The starting design was a 116-residue nanobody directed at a ferric siderophore reductase C-terminal domain-containing protein from Bacillaceae. It sat against a largely helical surface, held there by its CDR loops and part of its framework. All structures and binding outcomes described here were computed, and none came from an assay.

Target sequence: MPAELDLIWKDFLDHMSSASVLSSIRKAVITGIPFLYITENSSSSKELLRSLIDQAAKKAMLHKKVTYKSVFVRNDGPLWVYRHRFYVPQEKMFCCGNLCTDCILKNK

Starting nanobody, numbered sequentially along the chain: EVKLVESGGGLVQPGGSLRLSCAASGSIGSDNPKGWYRQTPGKQRDLVADIDGEGDTDYGDSVKGRFTISRDNTKNTVYLQMNSLKPEDTAVYYCYGLGDDLQLYWGQGTQVTVSS

Backbone model:
Amino acid sequence: MPAELDLIWKDFLDHMSSASVLSSIRKAVITGIPFLYITENSSSSKELLRSLIDQAAKKAMLHKKVTYKSVFVRNDGPLWVYRHRFYVPQEKMFCCGNLCTDCILKNK
Amino acid sequence: EVKLVESGGGLVQPGGSLRLSCAASGSIGSDNPKGWYRQTPGKQRDLVADIDGEGDTDYGDSVKGRFTISRDNTKNTVYLQMNSLKPEDTAVYYCYGLGDDLQLYWGQGTQVTVSS
């Protein structure tokens, strides 16, 4: 459960950190919500960064039963902030057979 | 080996049109995002237009409605149609592509000059 998400997060951040368009990236959890703090080197755009996040996330999720969601929050000079979360299905015990939001959003 | 080969730059009158082409090598996959930035002396490169593998596009504010980006995935090539050109569009135009290794690759640049 959290250990698998921790590995996915680590792999995702490693892929992002390899991108030359960034000078740094870090994950910060604020009130249970994960955020990406991305500092660009130069020549970035909202679409380029979205594509980078999408490709890095897909690499980290390869062969795993997970999904993700990324939402742009703000841009402040070279700083870009996204809310980014990976979602895993509950293991073999599915709550009531319904896909309720709380069961899907295990991270608080 | 990654290569980006631009063509189509040159001198044009105000109000004229140009079409830029950029052929990417196979190391930049056909579904990977590609686009165009431009640079004037003393300034940072500015986004002109880019397009992702799903066909979603973005444009710099100063070129919206005048420039159109498109791609041909069978040729791994991106095109920039530039209409209603203005002297302020004068710049070196650089093709870019995001590689499978998540690295950003740049072409050599092609000069576009808009002058009467």

In CDR3, L102 lay against target H15, L52, Q55, A56 and K59, while Y96 and L104 met target L48. Binder Q103 hydrogen-bonded to target S18 and S20, and the D100 backbone to target K59. In CDR2, D50 hydrogen-bonded to target S45, and D52 and D58 lay near target E47. CDR1 residue P33 rested on target S51, and framework residues Y37 and L47 reached target S43 and S45, respectively. This design was the first template, the best design so far, on which replacements were made and against which they were judged.

The first step evaluated D58N with L104E. This binder was predicted to bind far more weakly than the template. D58 had rested against target E47 and L104 against target L48, but the variant could not be placed reliably. A charged glutamate plausibly suited the leucine surface poorly, although neither replacement was tested alone.

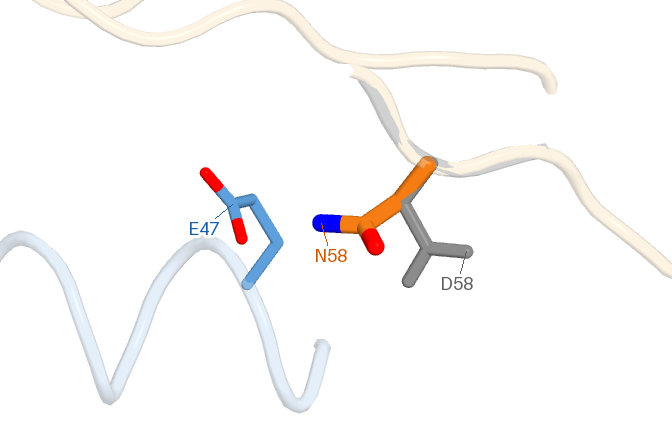
D58N near target E47, with the variant laid onto the earlier pose; in the close-ups, old side chains are gray, new ones orange and target residues blue. The close-ups each come from a single predicted structure, whose polar contacts are dashed; the description keeps to bonds found in a majority of the models.

With L102P, predicted binding was looser. The CDR3 leucine had bridged target H15 and the helix running from L52 to K59, and no dependable pose emerged without it. Proline has less reach and constrains the backbone, either of which could have disturbed this fit.

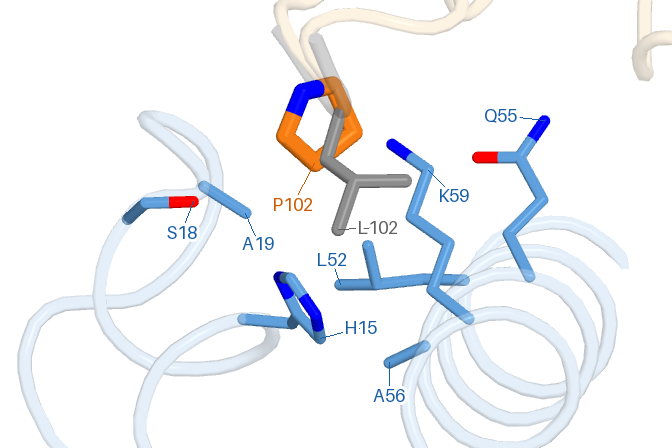
L102P beside target H15, L52, Q55, A56 and K59.

The L102D variant was compared with the template, and its predicted binding was judged worse. Its position on the target was again uncertain. Aspartate carries its charge close to the backbone, so it probably offered too little hydrocarbon to cover target L52 and A56.

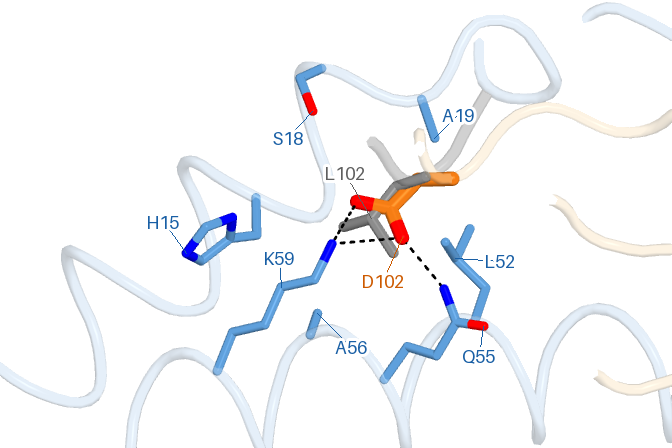
L102D with target H15, L52, Q55, A56 and K59.

The next step combined D52P in CDR2 with D101T in CDR3. This binder was expected to bind more weakly. Binder D52 had sat near the like charge of target E47, and D101 had made no lasting contact. Removing an acid might have eased repulsion, but proline might also have distorted the loop. With no trustworthy pose, the cause remained open.

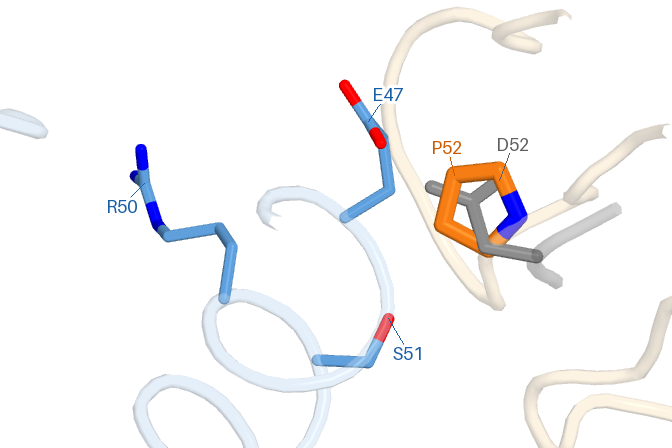
D52P near target E47, R50 and S51.

For D50K with D58Y, the prediction was looser binding. These CDR2 aspartates had supplied a hydrogen bond to target S45 and a contact with target E47, respectively. The variant found no reliable placement. Both new side chains were larger, making crowding one possible explanation.

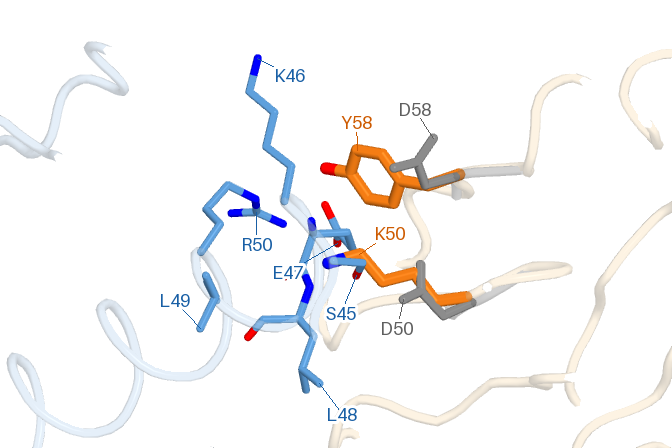
D50K and D58Y beside target S45 through R50, with the variant laid onto the earlier pose.

When D58S was assessed alone, its predicted binding was judged better. The aspartate had pressed against target E47, whereas serine hydrogen-bonded to it. A small neutral hydroxyl probably suited this acidic neighbor better than another carboxylate did. The variant became the template.

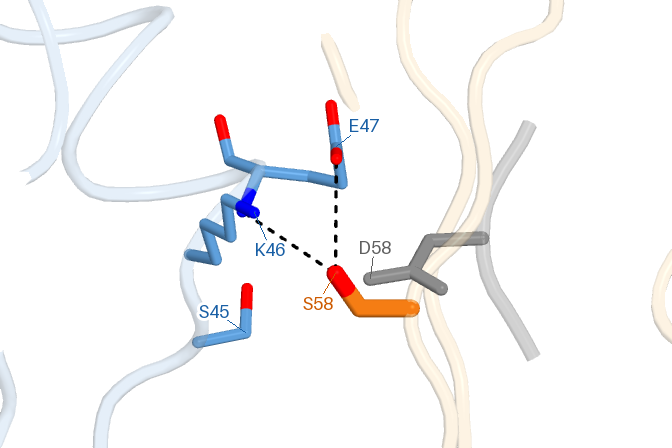
D58S beside target S45, K46 and E47.

D50N was evaluated next and was predicted to bind about as strongly as the template. The hydrogen bond from this position moved from target S45 to S51. Binder L98 shifted from target L48 toward Q55, Y37 lost its bond to the target S43 backbone, and D56 no longer sat near the like charge of target E47. Gains and losses apparently balanced, and D50 was retained.

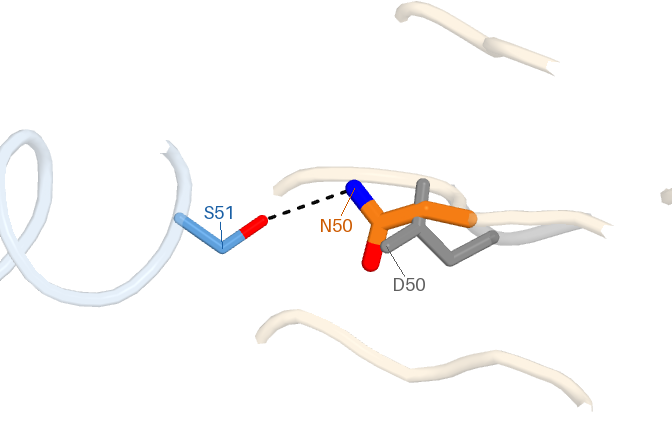
D50N and target S51, with the old binder laid onto the new pose.

With P33L and D56N together, the model indicated tighter binding. In CDR1, proline had reached only target S51, while leucine also covered E47 and L48. In CDR2, neutral N56 lay against target E47, where aspartate had brought a like charge. Binder L98 and the G99 backbone also gained contacts with target Q55. Wider packing and reduced repulsion could both have contributed, and both replacements entered the template.

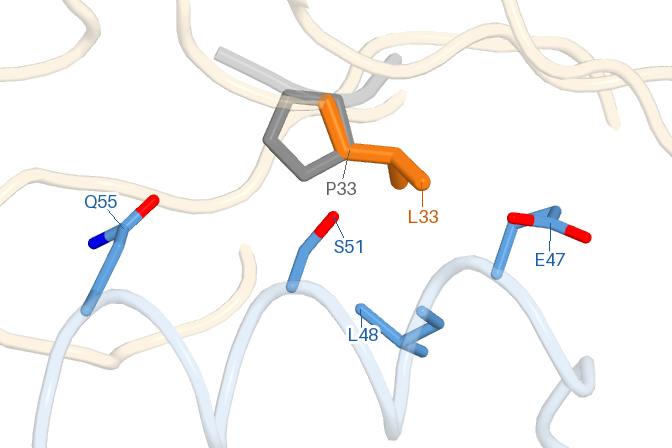
P33L against target E47, L48, S51 and Q55.

The L102Q variant was judged equivalent in predicted binding. Glutamine kept the leucine's packing on target H15, L52 and Q55, gave up A56, and hydrogen-bonded to K59 and the H15 backbone. Its own backbone bonded to target Q55. Elsewhere, binder D31 engaged target S51 and Q55 as L33 left S51. Longer than aspartate and uncharged, glutamine seemed able to trade some packing for polar contacts. Leucine stayed.

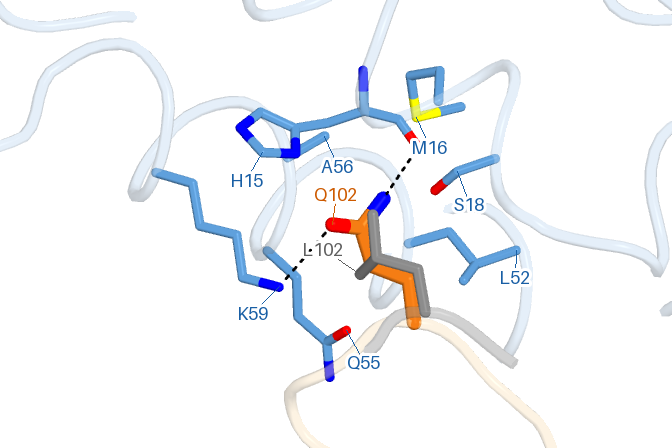
L102Q among target H15, M16, S18, L52, Q55, A56 and K59.

The following step evaluated N56T with L98G. This binder was predicted to bind far more weakly. Threonine still met target E47, but glycine lost the CDR3 leucine's hold on target L48, S51, L52 and Q55. The pose shifted, bringing binder D50 near target E47 and taking L102 off target K59. The missing leucine was the likelier cause, though it was not isolated.

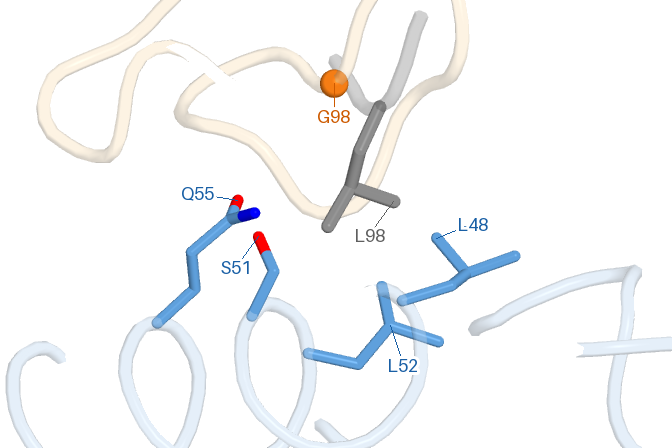
L98G opposite target L48, S51, L52 and Q55.

For L33Q with S58R, modelled binding was much looser. Glutamine exchanged the leucine's broad packing for a hydrogen bond to target S51. Arginine bonded to target S51 and the E47 backbone, where S58 had by then made only glancing contact. The nanobody moved, breaking the bonds from Y37 to target S43 and from D50 to target S45. The new hydrogen bonds apparently could not make up for what was displaced.

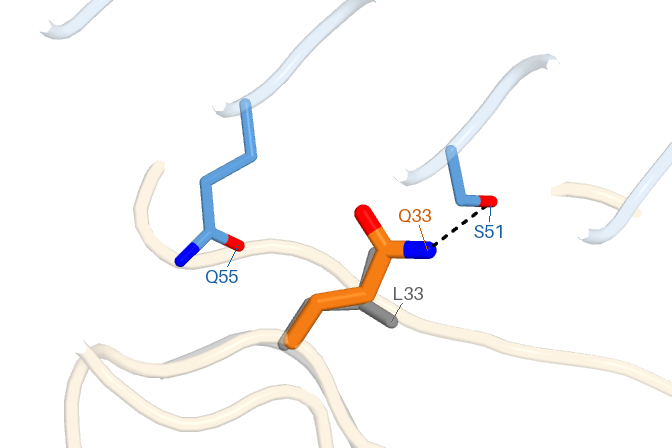
L33Q near target S51 and Q55, with the old binder laid onto the new pose.

Set against the template, L102K was judged equivalent in predicted binding. Lysine lay along target H15, A19, L52 and Q55, with a backbone hydrogen bond to Q55, but no longer packed against A56 or K59. Binder D31 again engaged target S51 and Q55. Like glutamine, lysine has a hydrocarbon stem that could plausibly stand in for leucine. The template was unchanged.

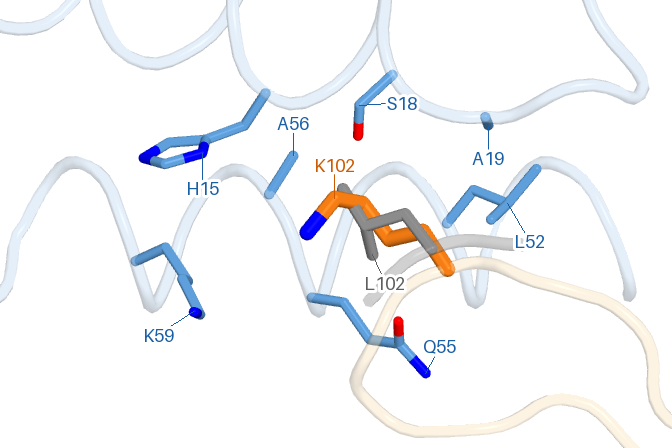
L102K beside target H15, A19, L52, Q55, A56 and K59.

G99V and L104M, both in CDR3, were evaluated together. This binder was expected to bind about as strongly as the template. Valine preserved the backbone hydrogen bond to target Q55, and methionine covered target V21 and L48 as leucine had. The main interactions thus survived, with small rearrangements around target S43 and E47. Neither replacement was kept.

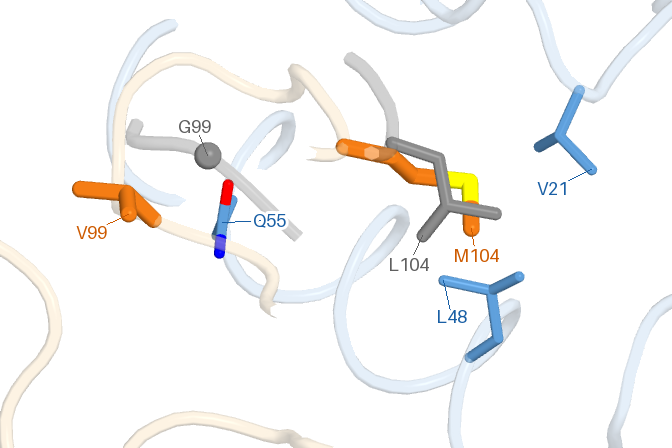
L104M and G99V with target V21, L48 and Q55.

With L104V, predicted binding was tighter. Valine touched the same target residues as leucine, V21 and L48, so the contacts did not explain the gain. A compact, branched side chain may simply have fitted this nonpolar patch more comfortably. The variant became the template.

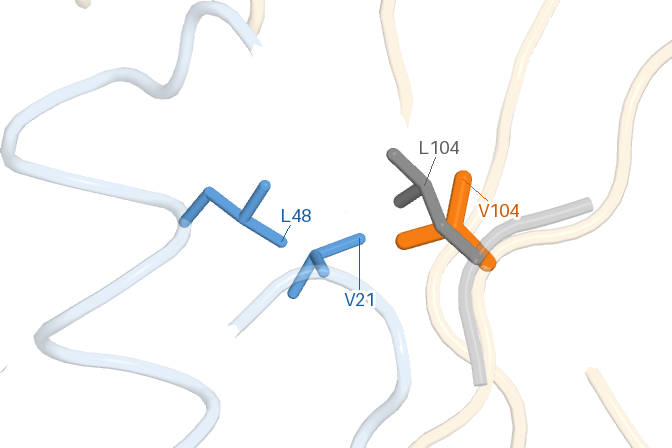
L104V against target V21 and L48.

The Q103R variant was then assessed, and its predicted binding was judged worse. The CDR3 glutamine had hydrogen-bonded to the backbone of target S18 and S20 and to the S20 side chain. Arginine only grazed S20. The amide, which both donates and accepts hydrogen bonds, probably matched this site in a way the longer, charged group could not.

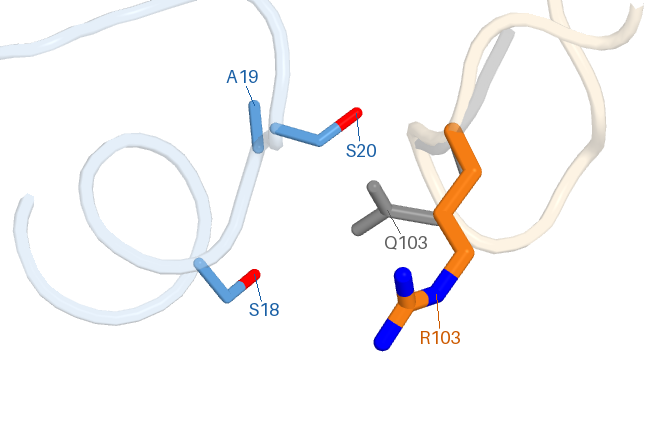
Q103R beside target S18, A19 and S20.

N32Y was evaluated in CDR1 and was predicted to bind about as strongly as the template. Asparagine and tyrosine each only brushed target Q55, suggesting that the ring found little to cover at this edge of the interface. N32 was retained.

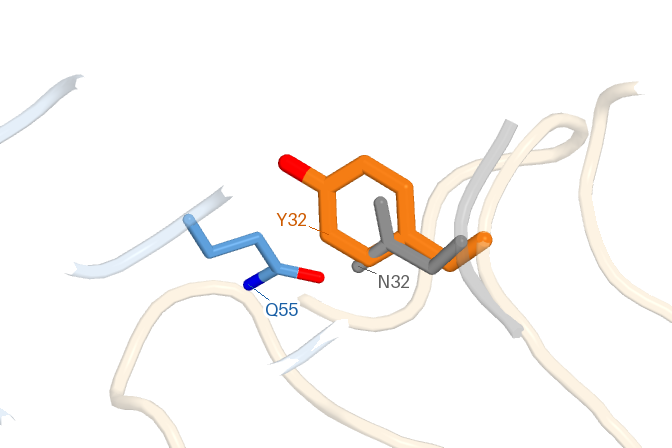
N32Y near target Q55.

For D50Y with Y96M, computed binding was much looser. Tyrosine at position 50 lay against target S45 and L48 but lost the hydrogen bond to S45. Methionine in CDR3 gave up the faint contact Y96 had made with those residues. Binder L98 also left target L48, Y37 lost its packing on target S43, and D100 lost its bond to target K59. The bulky new ring may have unsettled the interface, although the two replacements could not be separated.

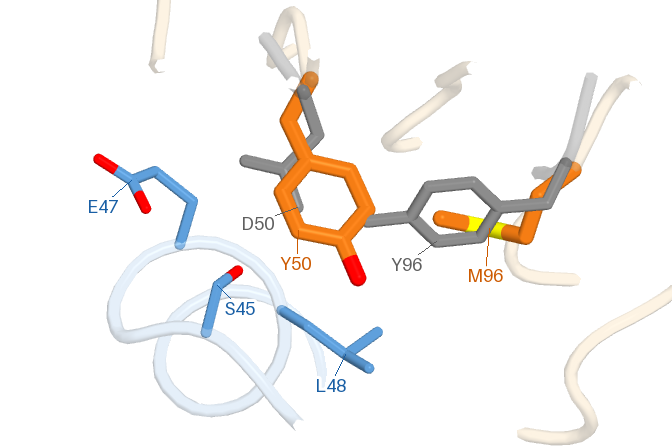
D50Y and Y96M near target S45, E47 and L48.

The best design overall was therefore the template carrying P33L, D56N, D58S and L104V. It was predicted to bind far better than the starting design, with moderate confidence in the modelled interface.

Final sequence: EVKLVESGGGLVQPGGSLRLSCAASGSIGSDNLKGWYRQTPGKQRDLVADIDGEGNTSYGDSVKGRFTISRDNTKNTVYLQMNSLKPEDTAVYYCYGLGDDLQVYWGQGTQVTVSS

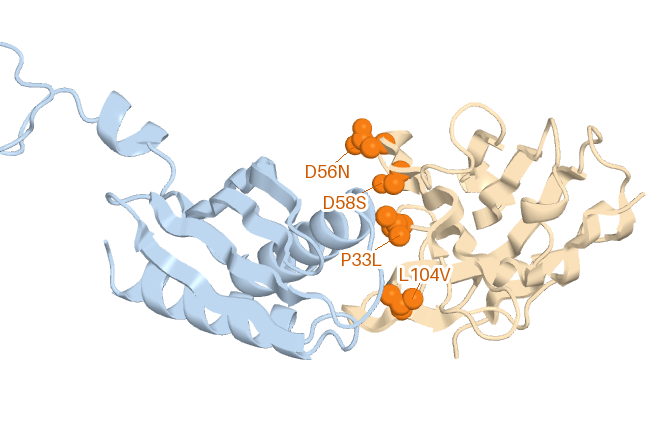
The final complex, with the target pale blue, the binder pale orange and the side chains that differ from the start shown as orange spheres.

Taken together, the predictions favored nonpolar coverage of the target helix from L48 to Q55 and of nearby V21, supplied by leucines at binder positions 33 and 98 and valine at 104. Binder position 102 needed reach and a hydrocarbon stem: leucine, glutamine and lysine served comparably, while proline and aspartate fared worse.

Around this core, the predictions favored well-placed polar groups. Binder Q103 bonded to target S18 and S20, Y37 to target S43, and D50 to target S45, although asparagine was tolerated at position 50. The backbones of binder G99 and D100 held target Q55 and K59. Near target E47, small neutral residues were favored at binder positions 56 and 58, while binder D52 remained acidic and formed a salt bridge with target R50 in the final model. The predictions argued against arginine at binder position 103 and, less certainly because these came in paired replacements, against bulk at 50 or 58, proline at 52, an acid at 104, and removal of the leucines at 33 and 98.